# Nanobody mutations against Chryseobacterium nitrogen regulation protein C

The target is nitrogen regulation protein C from Chryseobacterium: MEKDIIRVAIVDDEALFRQGISLLIQREKDIELVNEFSNGKELLDELMTLQELPDIILMDLNMPEINGVEATKQIHVKYPQIKIIALTSYNTKAFIVNMIQSGACSFLKKNSSPAELLTAIREVYSKGFFYNNEVMEALHQNLTEPKKKVSSIFDANHISKREKEVLELICKQYNTAEIADLLFISSRTVEGHRNSLLLKTGAKNTAGLVVYAIESKIADMNYLKDRFE

The starting nanobody, numbered sequentially along its chain, is: QVQLQESGGGLVQPGGSLRLSCAASGFALIKHNSSWVRQAPGEGREWVSSIAANWGITYYDDSVKGRFTIARDNVKNTLYLLMDSLKSDDTAVYYCTTLITSPRTGGLFQVWGQGTQVTVSS

A model of the two together, with the target as the first chain:
């Protein structure tokens, strides 16, 4: 199979941070930094003019004018194929959960190791999400609070047995091709099940499906912890 | 050859209605996210509405919500924008755009139409 080049953009108001990311990515053969933006307004305006779009946006959440949370929501509506990795100095667990529910595929601190950032880029590109220990802790804390947002109207209409099998494999971080092989179905059929899951659960992306699965006890947190240890 | 062509613009009085059409060739609209974007004279581009691939979930900018309806006809391979209760602020060139995967690079690529003029004046 021909190897794809992962096209990455960064949005951050700190020029030295952007330069550091550019140098890190420059050494990788499978990742290309294709755009840099200094704020959310510039990002949104320029996306409407670009013919070739990035696959992944590294999104600083604390920016002037249009913050990264708002930019993430708008991109999810306008460009749902673009995957977002949130970067921030914030570490509150409620903030992390809110970002995942708003459409972010991953959440990292800006002081994360270079290796972790590169892993997140590759995992989000191939599997649609990447959860580190901080995201796992935030999800765990969210599960111990009173539940009020698990959708009951879609529970009554039932996730099918096949859809549940696909969802469980998504939570184990298998990609579409791996799931297709494991279930003896086509990749197109796997994507059909994913789309049905998104509709039935109200999830905005694969990361949201994982949150749904944990909240509905279809998947155990232990699946995810093995990944990060 | 991948192409989008808009039509249906024109002059209309405030409160009036128009239907814009966007004919697609070289690809199937149902498989892609499509949008309407507008540009008033001297202004930047402004996103108006989108329709998602396959299931067709629709999204609207707040300024047009309740007045505009995006729709897709998969048999005619045509995107529509039904505009009601038009205001002078709706005067702009309207473009349709669709997000595809480039066959050359495998990356995300935006296809744009040439635009159709909508003018709302008394």

Every structure and outcome here reflects a prediction model's view of the interface, and none is a lab result.

## Mutant 1

The nanobody's Trp55 in CDR2 goes to Val, and Leu108 in CDR3 to Asp. The starting design, our first baseline, cannot be placed reliably on the target, so neither residue has assignable contacts. The result is predicted to be a looser binder than the baseline. Its placement is also uncertain, and the two mutations cannot be judged separately. Both are dropped.

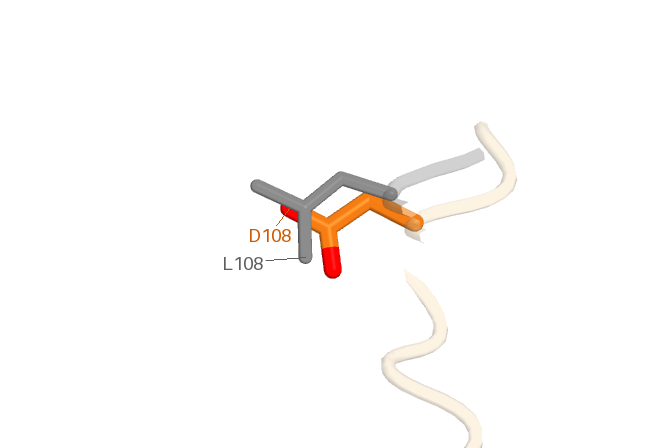
Leu108 to Asp, with the old binder laid onto the new pose, the old side chain gray and the new one orange; target residues, otherwise blue, are too distant to draw. Only one of the repeated predictions is pictured each time, with dashes for its possible hydrogen bonds; some don't hold up in repeat predictions, and the text doesn't count them.

## Mutant 2

Next is Phe109 to Ser in CDR3, again with no dependable contacts for the old residue. The mutation seems to diminish predicted affinity. Serine replaces a large hydrophobic ring with a small polar group, but no reliable binding mode emerges to explain the loss. Phe109 stays.

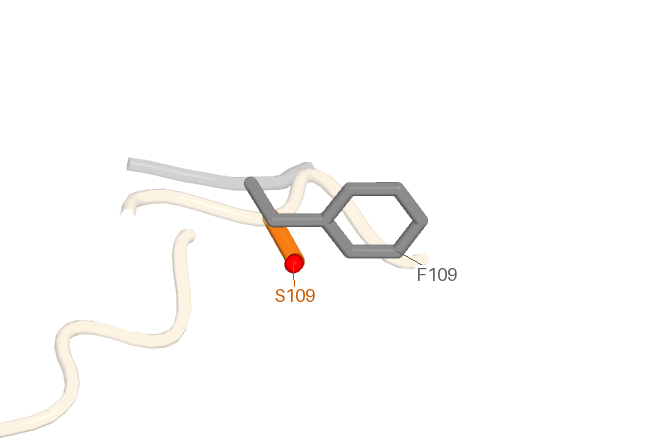
Phe109 to Ser, with the old binder laid onto the new pose and no target residue near enough to draw.

## Mutant 3

This one changes Leu99 to Tyr in CDR3, where the leucine's partners are unresolved. The variant's affinity is estimated to be lower than the baseline's. Tyrosine may be too bulky here, though the complex remains too uncertain to check that. The baseline stands.

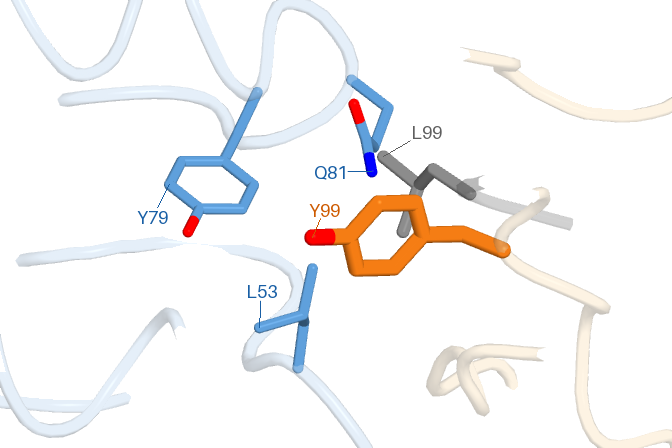
Leu99 to Tyr, shown with target Leu53, Tyr79 and Gln81.

## Mutant 4

Gln110 to Phe alters another CDR3 residue with no established contacts. Applied to the baseline, it is predicted to disfavor binding. The nanobody still has no settled position, so contacts cannot tell us why the ring does worse than the amide. Gln110 is retained.

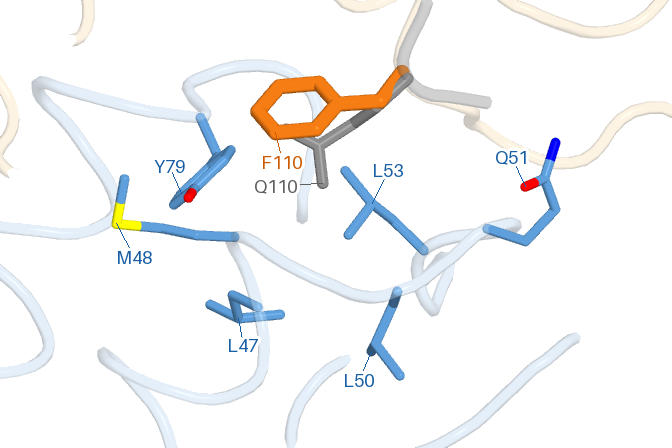
Gln110 to Phe, shown with target Leu47, Met48, Leu50, Gln51, Leu53 and Tyr79.

## Mutant 5

Now take Phe109 to Ile, with the phenylalanine's partners still undefined. Here's what that does to this binder: it raises computed affinity. The nanobody now docks confidently, with Ile109 resting against target Glu52. A compact aliphatic side chain plausibly fits along the glutamate's methylene groups better than a ring does, while offering nonpolar surface that serine lacks. This becomes the baseline.

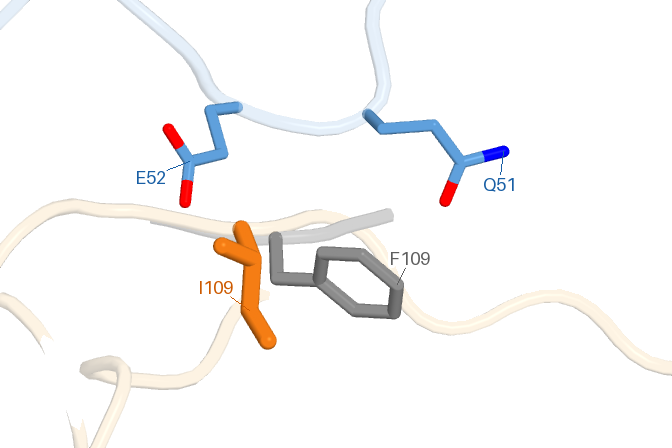
Phe109 to Ile, beside target Gln51 and Glu52.

## Mutant 6

Tyr59 to Arg in CDR2 comes together with Gln110 to Tyr. In the baseline, Tyr59 lies against target Val77. Gln110 hydrogen-bonds to the backbone of target Leu47 and Leu50, pairs its own backbone with that of target Gln51, and contacts target Leu53.

If both mutations were made, binding would be expected to suffer badly. The model no longer finds a dependable docking position. Tyrosine cannot reproduce the amide's hydrogen-bond geometry, which is a likely cause, but putting a charge beside valine could contribute too. Neither is kept.

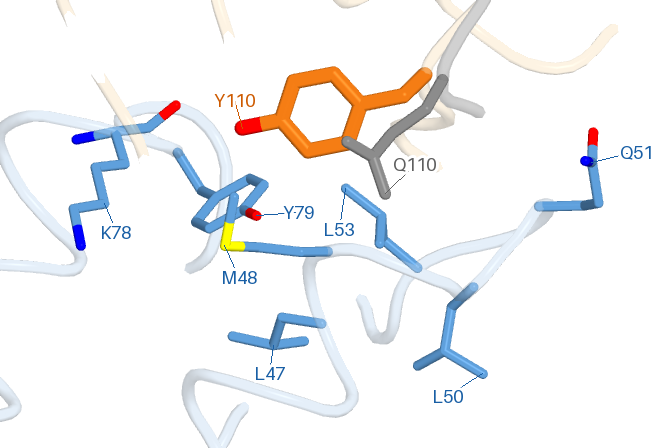
Gln110 to Tyr, laid onto the earlier pose, with target Leu47, Met48, Leu50, Gln51, Leu53, Lys78 and Tyr79.

## Mutant 7

Trp55 to Ser removes an indole that sits against Gly192 and Asn195 of the target. The resulting nanobody is predicted to be a far tighter binder than the baseline. Ser55 makes no consistent target contact, so the gain presumably comes from removing bulk. The tryptophan may have been propping CDR2 against that helix and keeping the rest of the interface from seating. Ser55 joins the baseline.

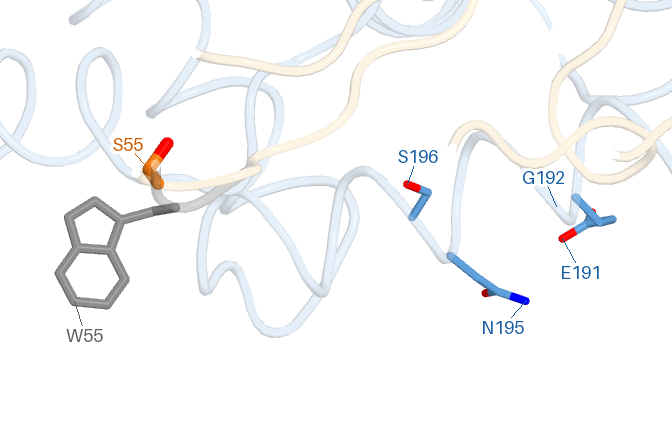
Trp55 to Ser, near target Glu191, Gly192, Asn195 and Ser196.

## Mutant 8

Thr105 to Ala trims a CDR3 residue that only grazes target Glu52. This appears to diminish modelled affinity sharply, and the binding mode becomes uncertain. Such a faint contact does not explain the loss. Threonine's hydroxyl or branched shape might instead help hold the loop in its binding conformation. Thr105 stays.

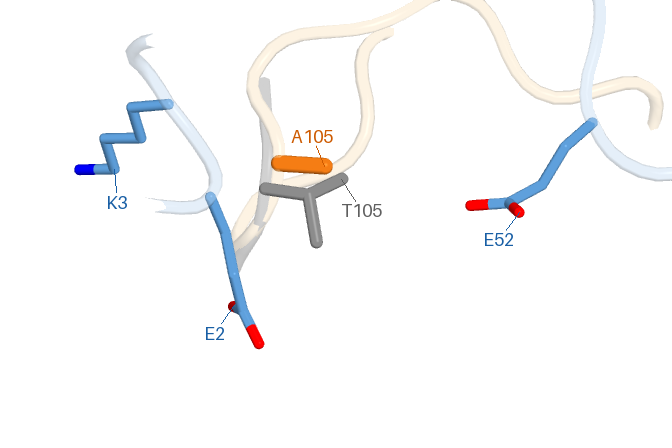
Thr105 to Ala, laid onto the earlier pose, with target Glu2, Lys3 and Glu52.

## Mutant 9

Here Leu99 goes to His and Leu108 to Asn. Leu99 contacts target Tyr79. Leu108 nestles among target Leu53, Gln81 and Ile82, and shares a backbone hydrogen bond with that Leu53.

The variant's affinity is estimated to be far below the baseline's, with no trustworthy placement remaining. Asparagine seems a poor match for the partly hydrophobic patch that Leu108 covers, although the histidine may share the blame. Both leucines are retained.

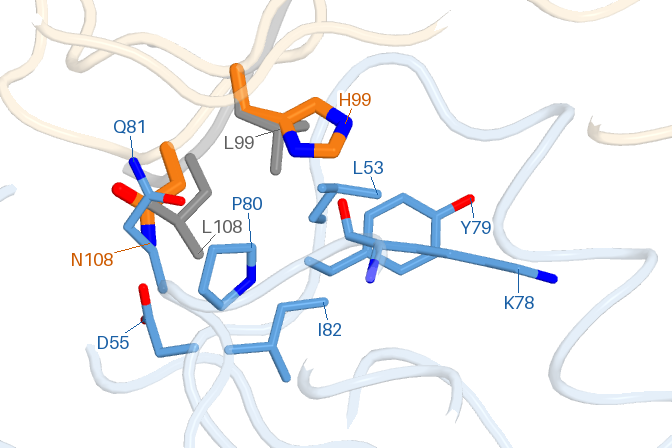
Leu108 to Asn and Leu99 to His, laid onto the earlier pose, with target Leu53, Asp55 and Lys78 through Ile82.

## Mutant 10

Ile100 to Met changes a CDR3 residue with no persistent target contact. Applied to the baseline, it is predicted to favor binding. Met100 has no regular partner on the target either, so contacts offer no explanation. An unbranched, flexible side chain may let the loop settle more comfortably. Met100 is carried forward.

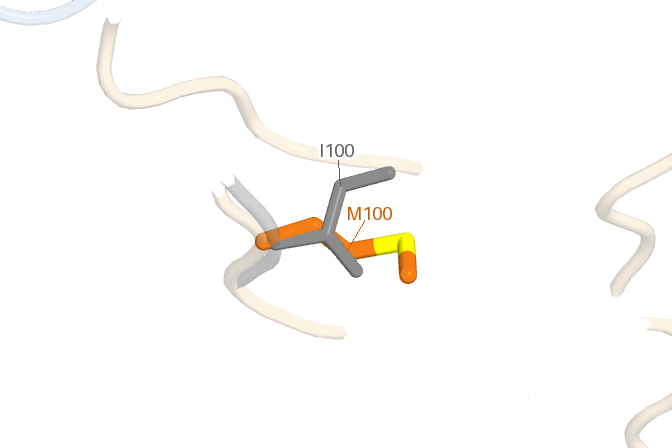
Ile100 to Met, with the old binder laid onto the new pose and no target residue within drawing range.

## Mutant 11

Ser55 to Tyr replaces a serine that, in the current baseline, just brushes target Leu199. Here's what it does in the prediction: it lowers affinity. Tyr55 makes fuller contact with Leu199, yet like tryptophan it fares worse than serine. That suggests an aromatic ring against this helix costs more in overall fit than it earns locally. Ser55 stays.

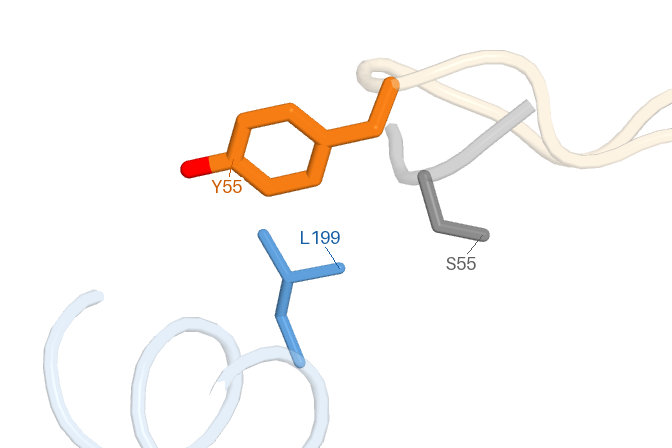
Ser55 to Tyr, next to target Leu199.

## Mutant 12

The nanobody's Ser50, a CDR2 residue in light contact with target Val77, goes to Ile. If this mutation were made, the model expects binding would be severely compromised. The mutant cannot be docked with confidence. Isoleucine beside valine sounds attractive, but there is probably too little room for a larger, branched side chain. The baseline is unchanged.

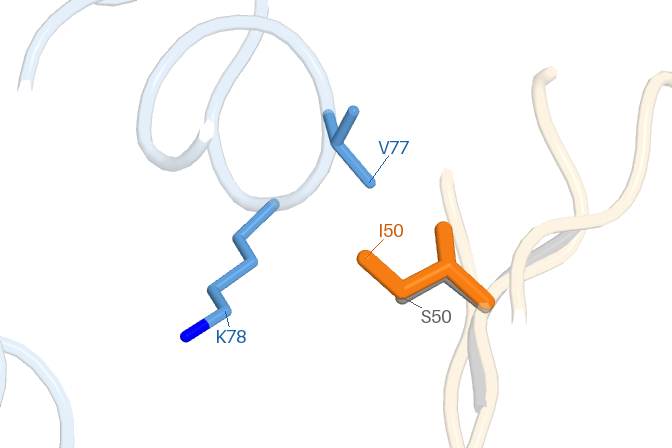
Ser50 to Ile, laid onto the earlier pose, with target Val77 and Lys78.

## Mutant 13

This pairs Lys31 to Glu in CDR1 with Ile109 to Leu. Lys31 sits near the like charge of target Arg188, and Ile109 leans on target Glu52. The result is predicted to be about as tight a binder as the baseline.

Glu31 forms a salt bridge with Arg188, Leu109 keeps the Glu52 contact, and the nanobody's Arg104 gains a salt bridge to target Glu2. The new ion pairs may barely repay the cost of shedding water, or the two mutations may offset each other. Neither is adopted.

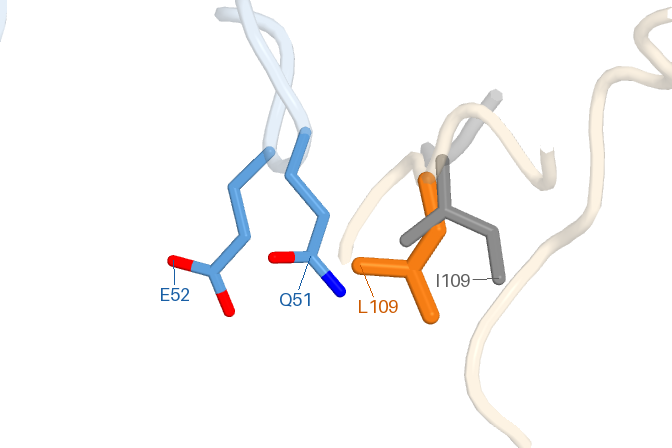
Ile109 to Leu, beside target Gln51 and Glu52.

## Mutant 14

Leu99 to Ile reshapes a side chain that currently touches target Tyr79 and Gln81. It seems to leave predicted affinity essentially intact. Ile99 holds both contacts and also reaches target Leu53, so the site apparently accepts either isomer without rewarding the added contact. The baseline keeps Leu99.

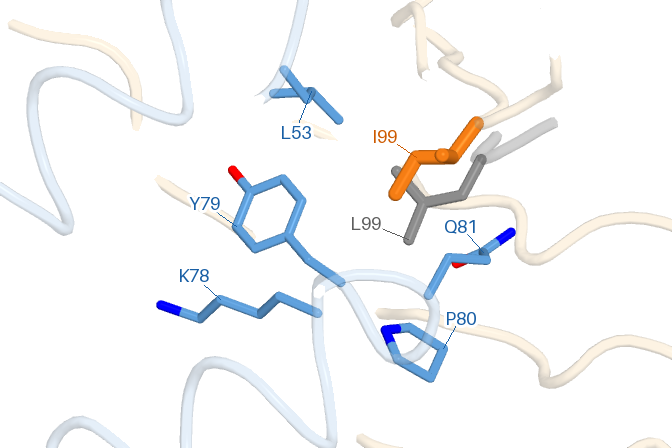
Leu99 to Ile, with target Leu53 and Lys78 through Gln81.

## Mutant 15

Asn54 to Pro in CDR2 accompanies Leu99 to Gln. Asn54 skims target Asn195, while Leu99 rests on target Tyr79 and Gln81. This variant's affinity is estimated to be close to the baseline's.

Pro54 has no lasting target contact. Gln99 stays against Tyr79 and hydrogen-bonds to the backbone of target Lys78, as the nanobody's Asn33 now does too. Its Lys31 also no longer sits near target Arg188. These apparent gains may be balanced by the cost of burying a polar amide or constraining CDR2. Neither mutation is carried forward.

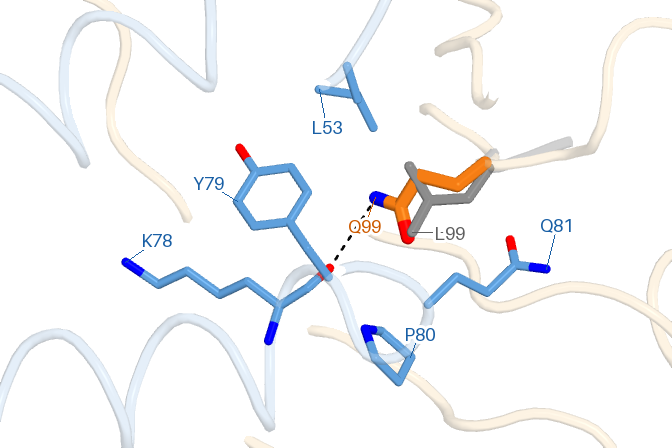
Leu99 to Gln, with the old binder laid onto the new pose, beside target Leu53 and Lys78 through Gln81.

## Mutant 16

Asn33 to His in CDR1 is combined with Gly107 to Arg in CDR3. Asn33 lies against target Pro80, and Gly107 has no consistent partner. Applied to the baseline, the pair is predicted to favor binding.

His33 keeps the Pro80 contact and hydrogen-bonds to the backbone of target Val77 and Lys78. Arg107 forms a salt bridge with target Glu52 and lies against target Arg7 despite their like charges. Either set of interactions could account for the gain, since neither mutation is tested alone. Both enter the baseline.

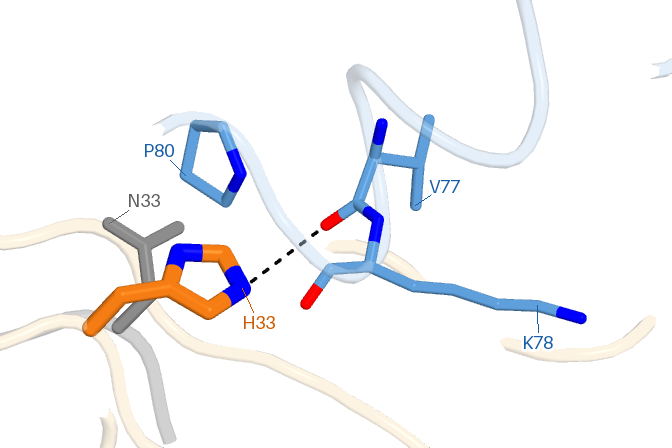
Asn33 to His, with target Val77, Lys78 and Pro80.

## Mutant 17

Gln110 to His replaces the amide that bonds to the backbone of target Leu47 and Leu50. The glutamine also touches target Leu53 and pairs backbones with target Gln51. If this mutation were made, binding would probably be compromised, according to the prediction.

His110 preserves the Leu50, Gln51 and Leu53 interactions and adds contact with target Met48 and Tyr79, while the nanobody's Arg107 gains packing against target Glu52. However, the hydrogen bond to Leu47 disappears, and the extra packing apparently cannot make up for it. Gln110 stays.

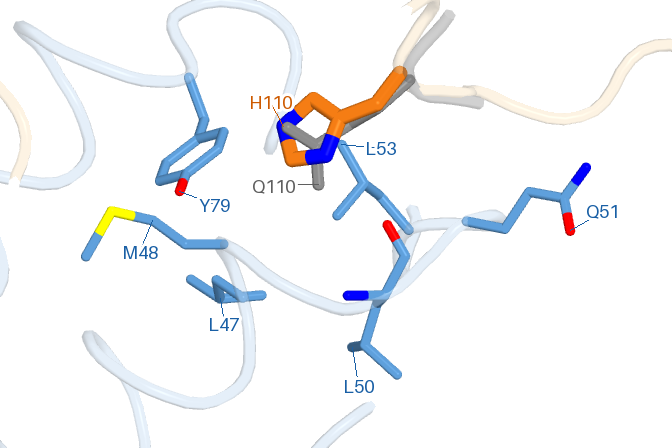
Gln110 to His, with target Leu47, Met48, Leu50, Gln51, Leu53 and Tyr79.

## What this target wants from a binder

The best design of the series is mutant 16: QVQLQESGGGLVQPGGSLRLSCAASGFALIKHHSSWVRQAPGEGREWVSSIAANSGITYYDDSVKGRFTIARDNVKNTLYLLMDSLKSDDTAVYYCTTLMTSPRTGRLIQVWGQGTQVTVSS

It differs from the start by Asn33 to His, Trp55 to Ser, Ile100 to Met, Gly107 to Arg and Phe109 to Ile. It has a confidently modelled interface and is predicted to bind far better than the starting nanobody.

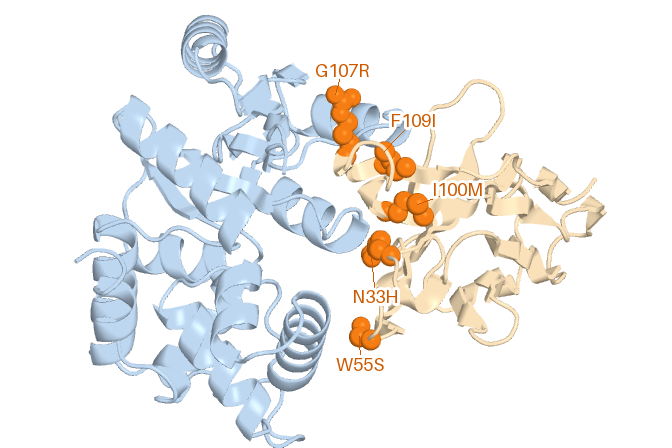
The whole final complex, with the target pale blue, the binder pale orange and the side chains that differ from the start as orange spheres.

The predictions favor a CDR3 that runs along the target's Leu47 to Leu53 stretch, secured by backbone hydrogen bonds from nanobody positions 108 and 110. Glutamine is preferred at 110, probably because its amide reaches the target backbone, and every variant with a ring there fares worse. Position 109 suits a medium aliphatic side chain. Leucine looks safest at 108, though its polar replacements are only tested alongside other mutations. Arg107 supplies a countercharge to target Glu52.

A second patch, target Val77 to Gln81, is met by the nanobody's His33, Tyr59, Leu99 and framework Trp47, mixing nonpolar packing with His33's hydrogen bonds to the backbone. Position 99 tolerates Ile, and Gln in combination, whereas variants with rings there do worse. The framework's Arg45 also grips target Met48.

Elsewhere on the nanobody, the predictions favor small serines at 50 and 55, along with Met100 and Thr105, although all four have little or no target contact. They argue against adding bulk at 50 or 55, and against assuming that an extra contact or salt bridge will raise predicted affinity.